Designing an antibody against a DUF167 protein

The target is a DUF167 domain-containing protein from Thiorhodospira sibirica: MNPNSTATAATPLPPFLVSRDAQMLLYIRVQPRASRDKIAGRFGERLKICITAPPVDGAANEHLLCFIARHCKVARRDVALLQGNSSRDKTIALPVTADFSALLAFA

The starting antibody Fv, with heavy (HC) and light (LC) chains each numbered sequentially: VH: QVQLQQWGAGLLKPSETLSLTCAVYGVSVTRRSLYWIRQPPGKGLEWIGEILSNGITFYNPSLKSRVTISVDTSKNQFSLKLSSVTAADTAVYYCARSLPVYTPSGVIALGIWGQGTMVTVSS VL: DIQMTQSPSSLSASVGDRVTITCRASQSIGTRLNWYQQKPGKAPKLLIYAADRLQSGVPSRFSGSGSGTDFTLTISSLQPEDFATYYCQQTVRIQTTFGQGTKLEIK

Nothing here is measured in a lab: every structure and every effect comes from a computer prediction.

Step 1. Glycine goes in place of both HC Ser33, which hydrogen-bonds to target Asp21, and HC Tyr102, which rests against target Thr97. Compared with the parent sequence (the best design so far), the pair is predicted to be very harmful. No reliable complex emerges. Losing the serine hydroxyl may matter, but two side chains disappear at once.

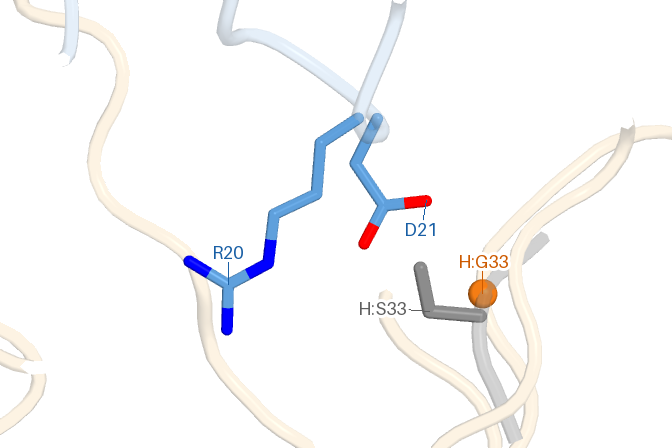
Glycine in place of HC Ser33 near target Arg20 and Asp21, with old side chains gray, new ones orange and target residues blue. In every panel, a dashed line is a polar contact in that particular model; the text follows the consensus of the predictions, so the two can differ.

Step 2. This step tries glycine in place of HC Arg32, which lies against target Asp21, and serine in place of HC Val101, which grazes target Ala22. The modelled interaction gets weaker. Gly32 hardly reaches Asp21, while Ser101 brushes target Ala22 and Val96. Removing a positive side chain beside the aspartate is a plausible cause.

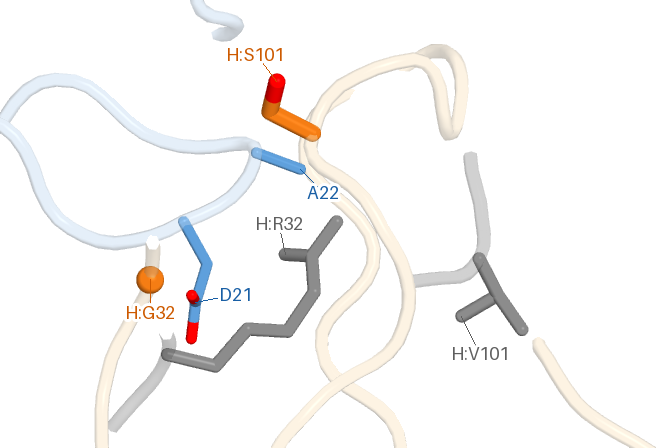
Glycine at HC 32 and serine at HC 101, beside target Asp21 and Ala22.

Step 3. Glutamate in place of HC Ser33, the partner of target Asp21, comes with isoleucine in place of LC Arg93, which hydrogen-bonds to the backbone of target Leu81 and touches Leu82. The calculation strongly disfavors them and finds no dependable binding mode. Glutamate could repel Asp21, and isoleucine's side chain cannot donate a hydrogen bond.

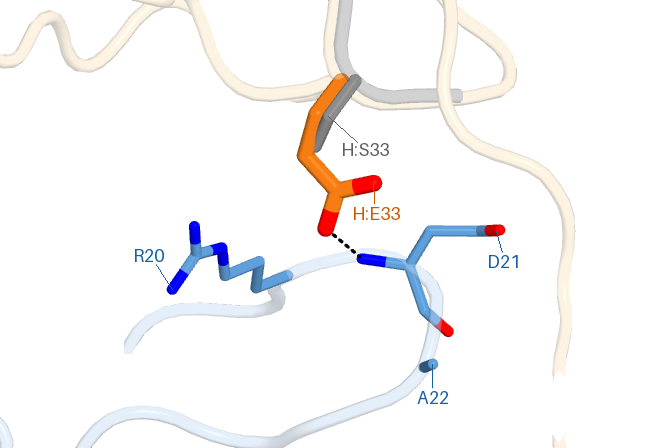
Glutamate at HC 33, with target Arg20, Asp21 and Ala22.

Step 4. Tyrosine goes in place of HC Glu50, which forms a salt bridge with target Arg20, and of LC Arg32, which hydrogen-bonds to the backbone of target Arg77. Serine goes in place of LC Ile94, which sits against target Leu82 and Gln83. Predicted affinity is far lower. The placement becomes uncertain, and the blame cannot be divided among the three.

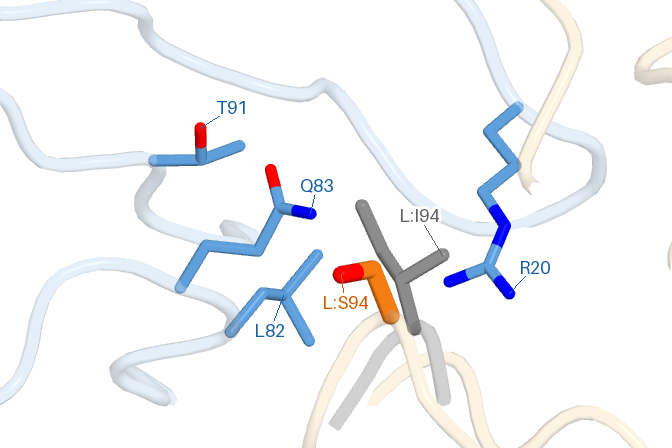
Serine at LC 94, overlaid on the parent's pose near target Arg20, Leu82, Gln83 and Thr91.

Step 5. The replacements are isoleucine in place of LC Val92, which skims target Ala80 through Leu82, and phenylalanine in place of LC Arg93, the hydrogen-bond donor to target Leu81. Together they are predicted to be deleterious. Ile92 stays peripheral, Phe93 leans on Leu81 and Leu82, and HC Ile108 picks up target Arg20. The added packing may not repay the lost hydrogen bond.

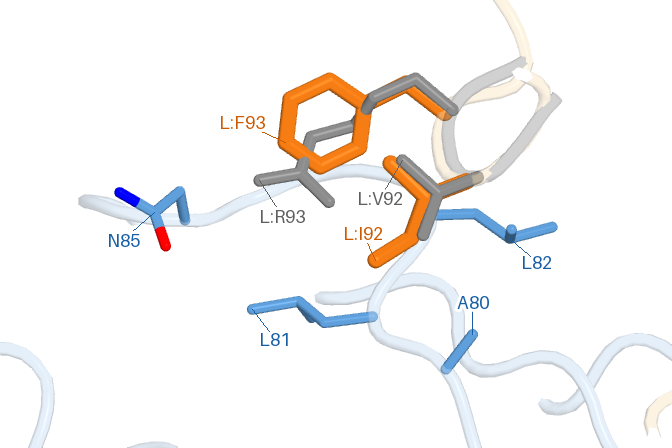
Isoleucine at LC 92 and phenylalanine at LC 93, by target Ala80, Leu81, Leu82 and Asn85.

Step 6. Leucine goes in place of LC Val92, at the fringe of target Ala80, Leu81 and Leu82. This is predicted to be helpful, and it enters the parent sequence. Leucine touches the same three residues just as lightly, so the contacts do not explain the gain.

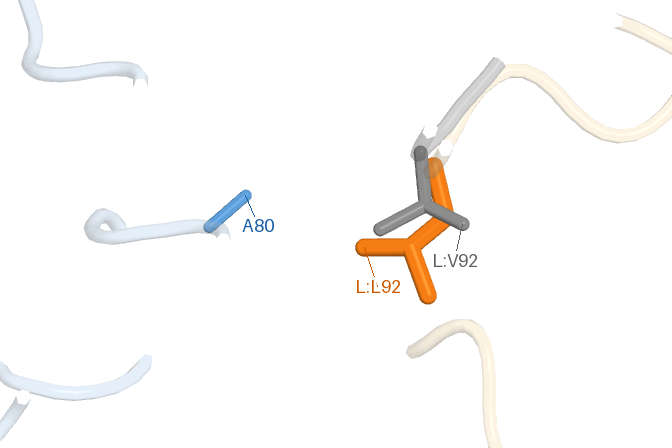
Leucine at LC 92, next to target Ala80.

Step 7. Arginine in place of HC Ser33, which bonds to target Asp21, is paired with asparagine in place of LC Ile94, which contacts target Leu82 and Gln83. The modelled interaction gets much weaker, with no trustworthy pose. Arginine complements Asp21 in charge but may be too large here, and asparagine is a poor match for a leucine neighbor.

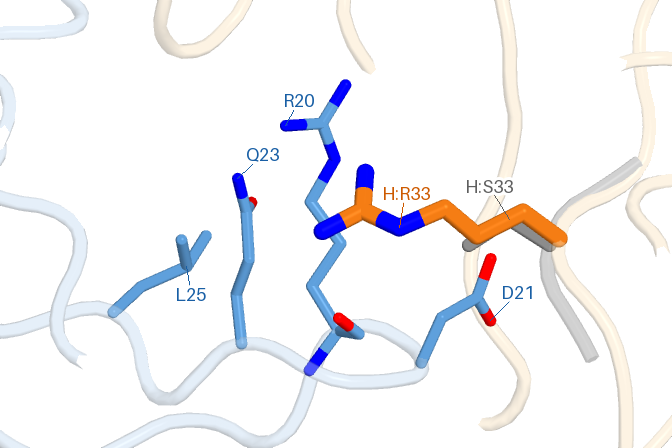
Arginine at HC 33, overlaid on the parent's pose among target Arg20, Asp21, Gln23 and Leu25.

Step 8. Glutamine goes in place of HC Glu50, the partner of target Arg20, and isoleucine in place of HC Phe58, which covers target Leu25. Aspartate goes in place of HC Ile108, which lies against target Asp21 and Gln23. The set is predicted to be highly deleterious, and the docking is unresolved. Neutralizing Glu50 or putting an acid beside Asp21 could each be responsible.

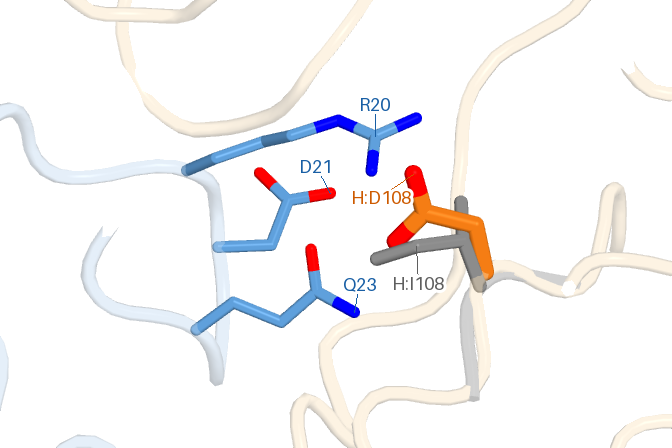
Aspartate at HC 108, overlaid on the parent's pose with target Arg20, Asp21 and Gln23.

Step 9. Here tyrosine stands in place of HC Ser33, next to target Asp21, and lysine in place of HC Ile56, which touches target Val18. Predicted affinity is much lower, and no convincing complex forms. All four replacements of Ser33 share this result, suggesting a need for a small hydrogen-bonding side chain, although none comes alone.

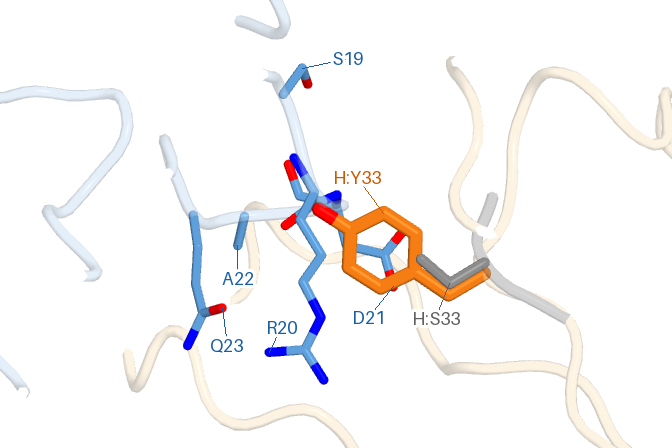
Tyrosine at HC 33, overlaid on the parent's pose along target Ser19 through Gln23.

Step 10. Glutamate goes in place of HC Phe58, whose ring rests on target Leu25. The replacement is predicted to be neutral and is not kept. Glu58 hydrogen-bonds to target Gln83, LC Ile94 gains a backbone hydrogen bond with target Leu82, and LC Arg93 loses its packing there. The new polar contacts may roughly offset the lost nonpolar ones.

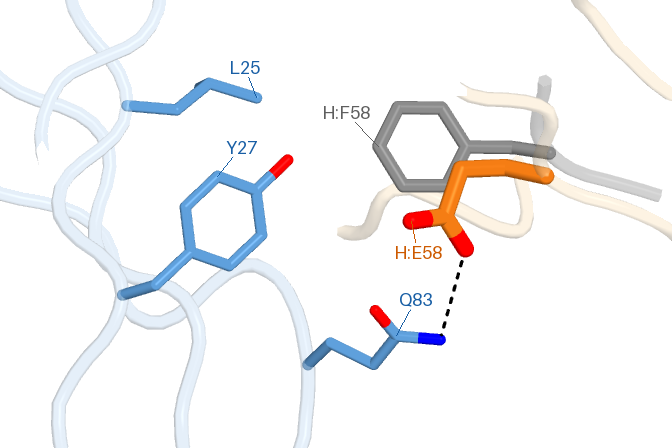
Glutamate at HC 58, with target Leu25, Tyr27 and Gln83.

Step 11. Lysine goes in place of HC Tyr102, now hydrogen-bonded to target Thr97, and methionine in place of LC Leu92, which skims target Ala80 through Leu82. Leucine goes in place of LC Ile94, which contacts target Leu82 and Gln83. The calculation favors the trio, and all three join the parent sequence. Lys102 has no stable contact, but Leu94 keeps the packing and adds a backbone-to-backbone hydrogen bond with Leu82. Met92 and LC Arg32 settle against Ala80, and HC Ser105 against target Asp78. A closer fit along this target strand may explain the gain.

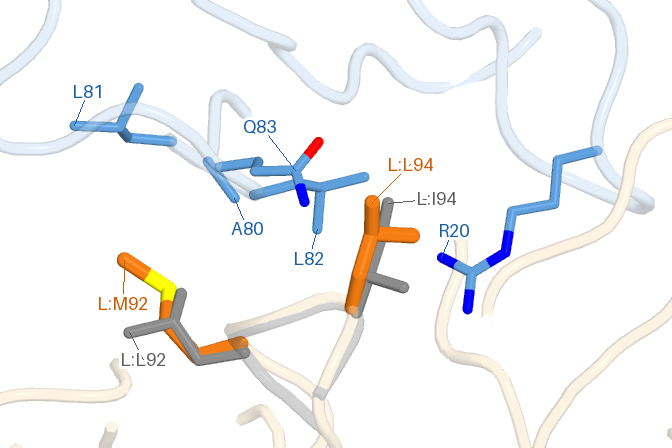
Methionine at LC 92 and leucine at LC 94, with target Arg20 and Ala80 through Gln83.

Step 12. Asparagine in place of HC Ser105, which touches target Asp78, accompanies threonine in place of LC Arg32, which contacts target Ala80 and the backbone of Arg77. These are predicted to be severely harmful. Asn105 only brushes target Asp78 and Pro95, and Thr32 makes no lasting contact. LC Met92 loses Ala80, and LC Leu94 loses its backbone bond. Threonine is probably too short to hold this edge of the site.

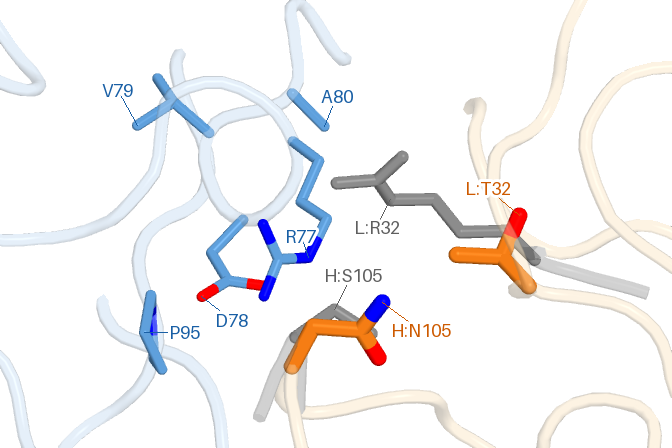
Asparagine at HC 105 and threonine at LC 32, near target Arg77 through Ala80 and Pro95.

Step 13. Asparagine goes in place of HC Gly106, whose backbone hydrogen-bonds to target Gln23, and isoleucine in place of LC Thr31, which has no persistent target contact. Predicted affinity is higher, and both are carried forward. Asn106 keeps the bond and nestles against target Ala22 and Pro95, while Ile31 still has no steady partner. HC Ser105 now hydrogen-bonds to target Asp78 and HC Ile108 reaches target Arg20, though LC Met92 slips off target Ala80. Asparagine may fill space that glycine leaves empty, but it is not tested alone.

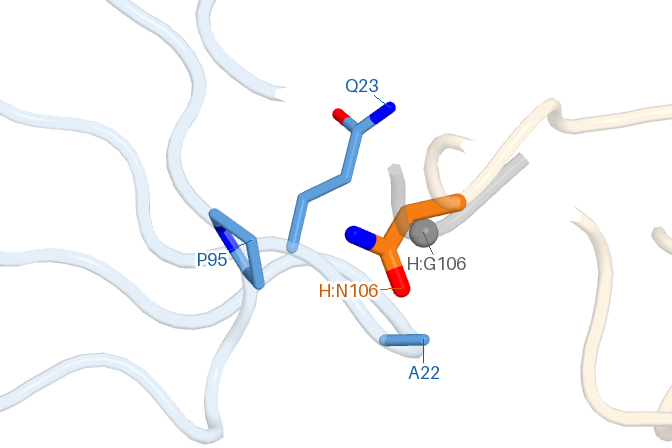
Asparagine at HC 106, among target Ala22, Gln23 and Pro95.

Step 14. Leucine goes in place of HC Glu50, the salt-bridge partner of target Arg20. The modelled interaction gets far weaker, and no credible pose remains. This lone replacement shows that the position matters, most likely because Arg20 needs a negative partner. The tyrosine and glutamine variants fit that reading.

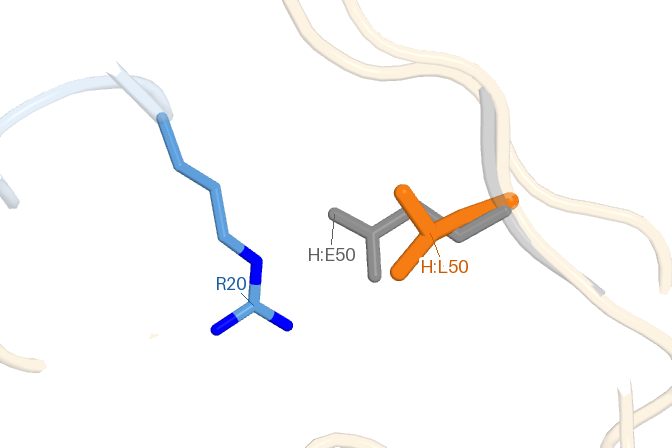
Leucine at HC 50, overlaid on the parent's pose beside target Arg20.

Step 15. Glycine goes in place of HC Arg32, now salt-bridged to target Asp21, and phenylalanine in place of LC Leu94, which touches target Leu82 and Gln83 and bonds to the Leu82 backbone. The pair is heavily disfavored by the calculation. Gly32 scarcely meets Asp21, and HC Ile108 loses target Arg20. Phe94 spreads across target Arg20, Leu25, Leu82, Gln83 and Thr91 but gives up the backbone bond. Wider contact apparently cannot make up for the two lost polar links.

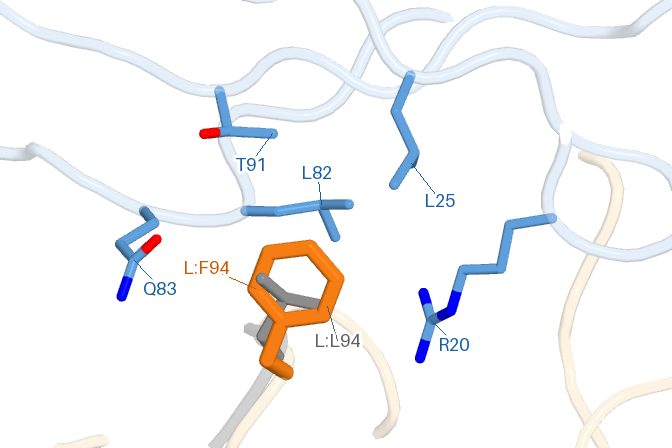
Phenylalanine at LC 94, surrounded by target Arg20, Leu25, Leu82, Gln83 and Thr91.

Step 16. This step puts asparagine in place of HC Leu52, which lies along target Arg20, and phenylalanine in place of HC Ile56, which touches target Val18. The combination is predicted to be very deleterious. Asn52 still meets Arg20, while Phe56 trades Val18 for target Tyr27. Aliphatic side chains may fit better here, though the contacts hardly explain so large a drop.

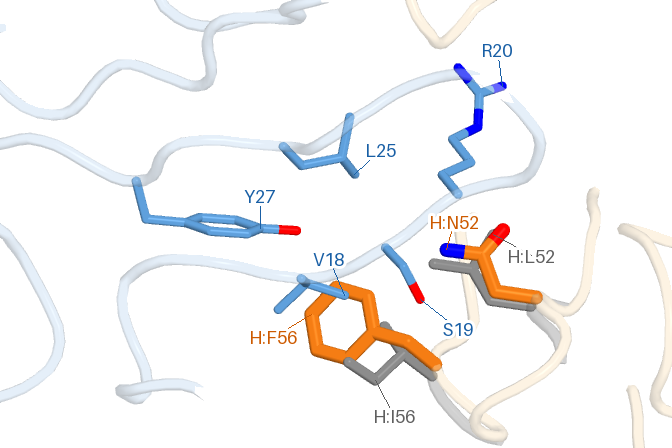
Asparagine at HC 52 and phenylalanine at HC 56, with target Val18 through Arg20, Leu25 and Tyr27.

The best design comes from step 13 and carries HC Lys102 and Asn106 with LC Ile31, Met92 and Leu94. Its interface is modelled with confidence, and its predicted affinity is far above that of the start.

Its sequence is: VH: QVQLQQWGAGLLKPSETLSLTCAVYGVSVTRRSLYWIRQPPGKGLEWIGEILSNGITFYNPSLKSRVTISVDTSKNQFSLKLSSVTAADTAVYYCARSLPVKTPSNVIALGIWGQGTMVTVSS VL: DIQMTQSPSSLSASVGDRVTITCRASQSIGIRLNWYQQKPGKAPKLLIYAADRLQSGVPSRFSGSGSGTDFTLTISSLQPEDFATYYCQQTMRLQTTFGQGTKLEIK

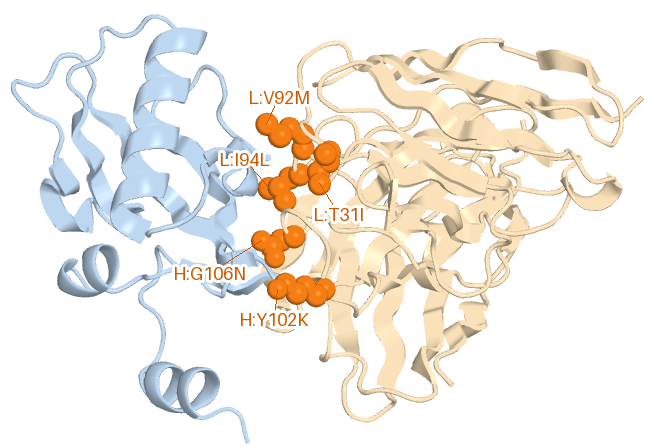
The final complex, with the target pale blue, the binder pale orange and side chains that differ from the start as orange spheres.

The predictions favor a binder that complements target Arg20 and Asp21. The clearest requirement is an acid at HC 50 facing Arg20. Around Asp21, they favor arginine at HC 32 and a small serine at HC 33, with HC Ser98 adding a hydrogen bond. Aliphatic side chains at HC 52, 56 and 108 pack around this center, and HC Asn106 and Ser105 extend it to target Pro95 and Asp78.

On the light chain, the favored pattern is hydrogen bonding to the target backbone: LC Arg32 to Arg77, LC Arg93 to Leu81, and LC Leu94 to Leu82. LC 92 suits leucine or methionine, and HC 58 and 102 tolerate some change. The calculations argue against removing these charged partners, crowding HC 33, adding acids beside target Asp21, or putting polar or aromatic side chains at LC 94, though most of that evidence comes from combined replacements.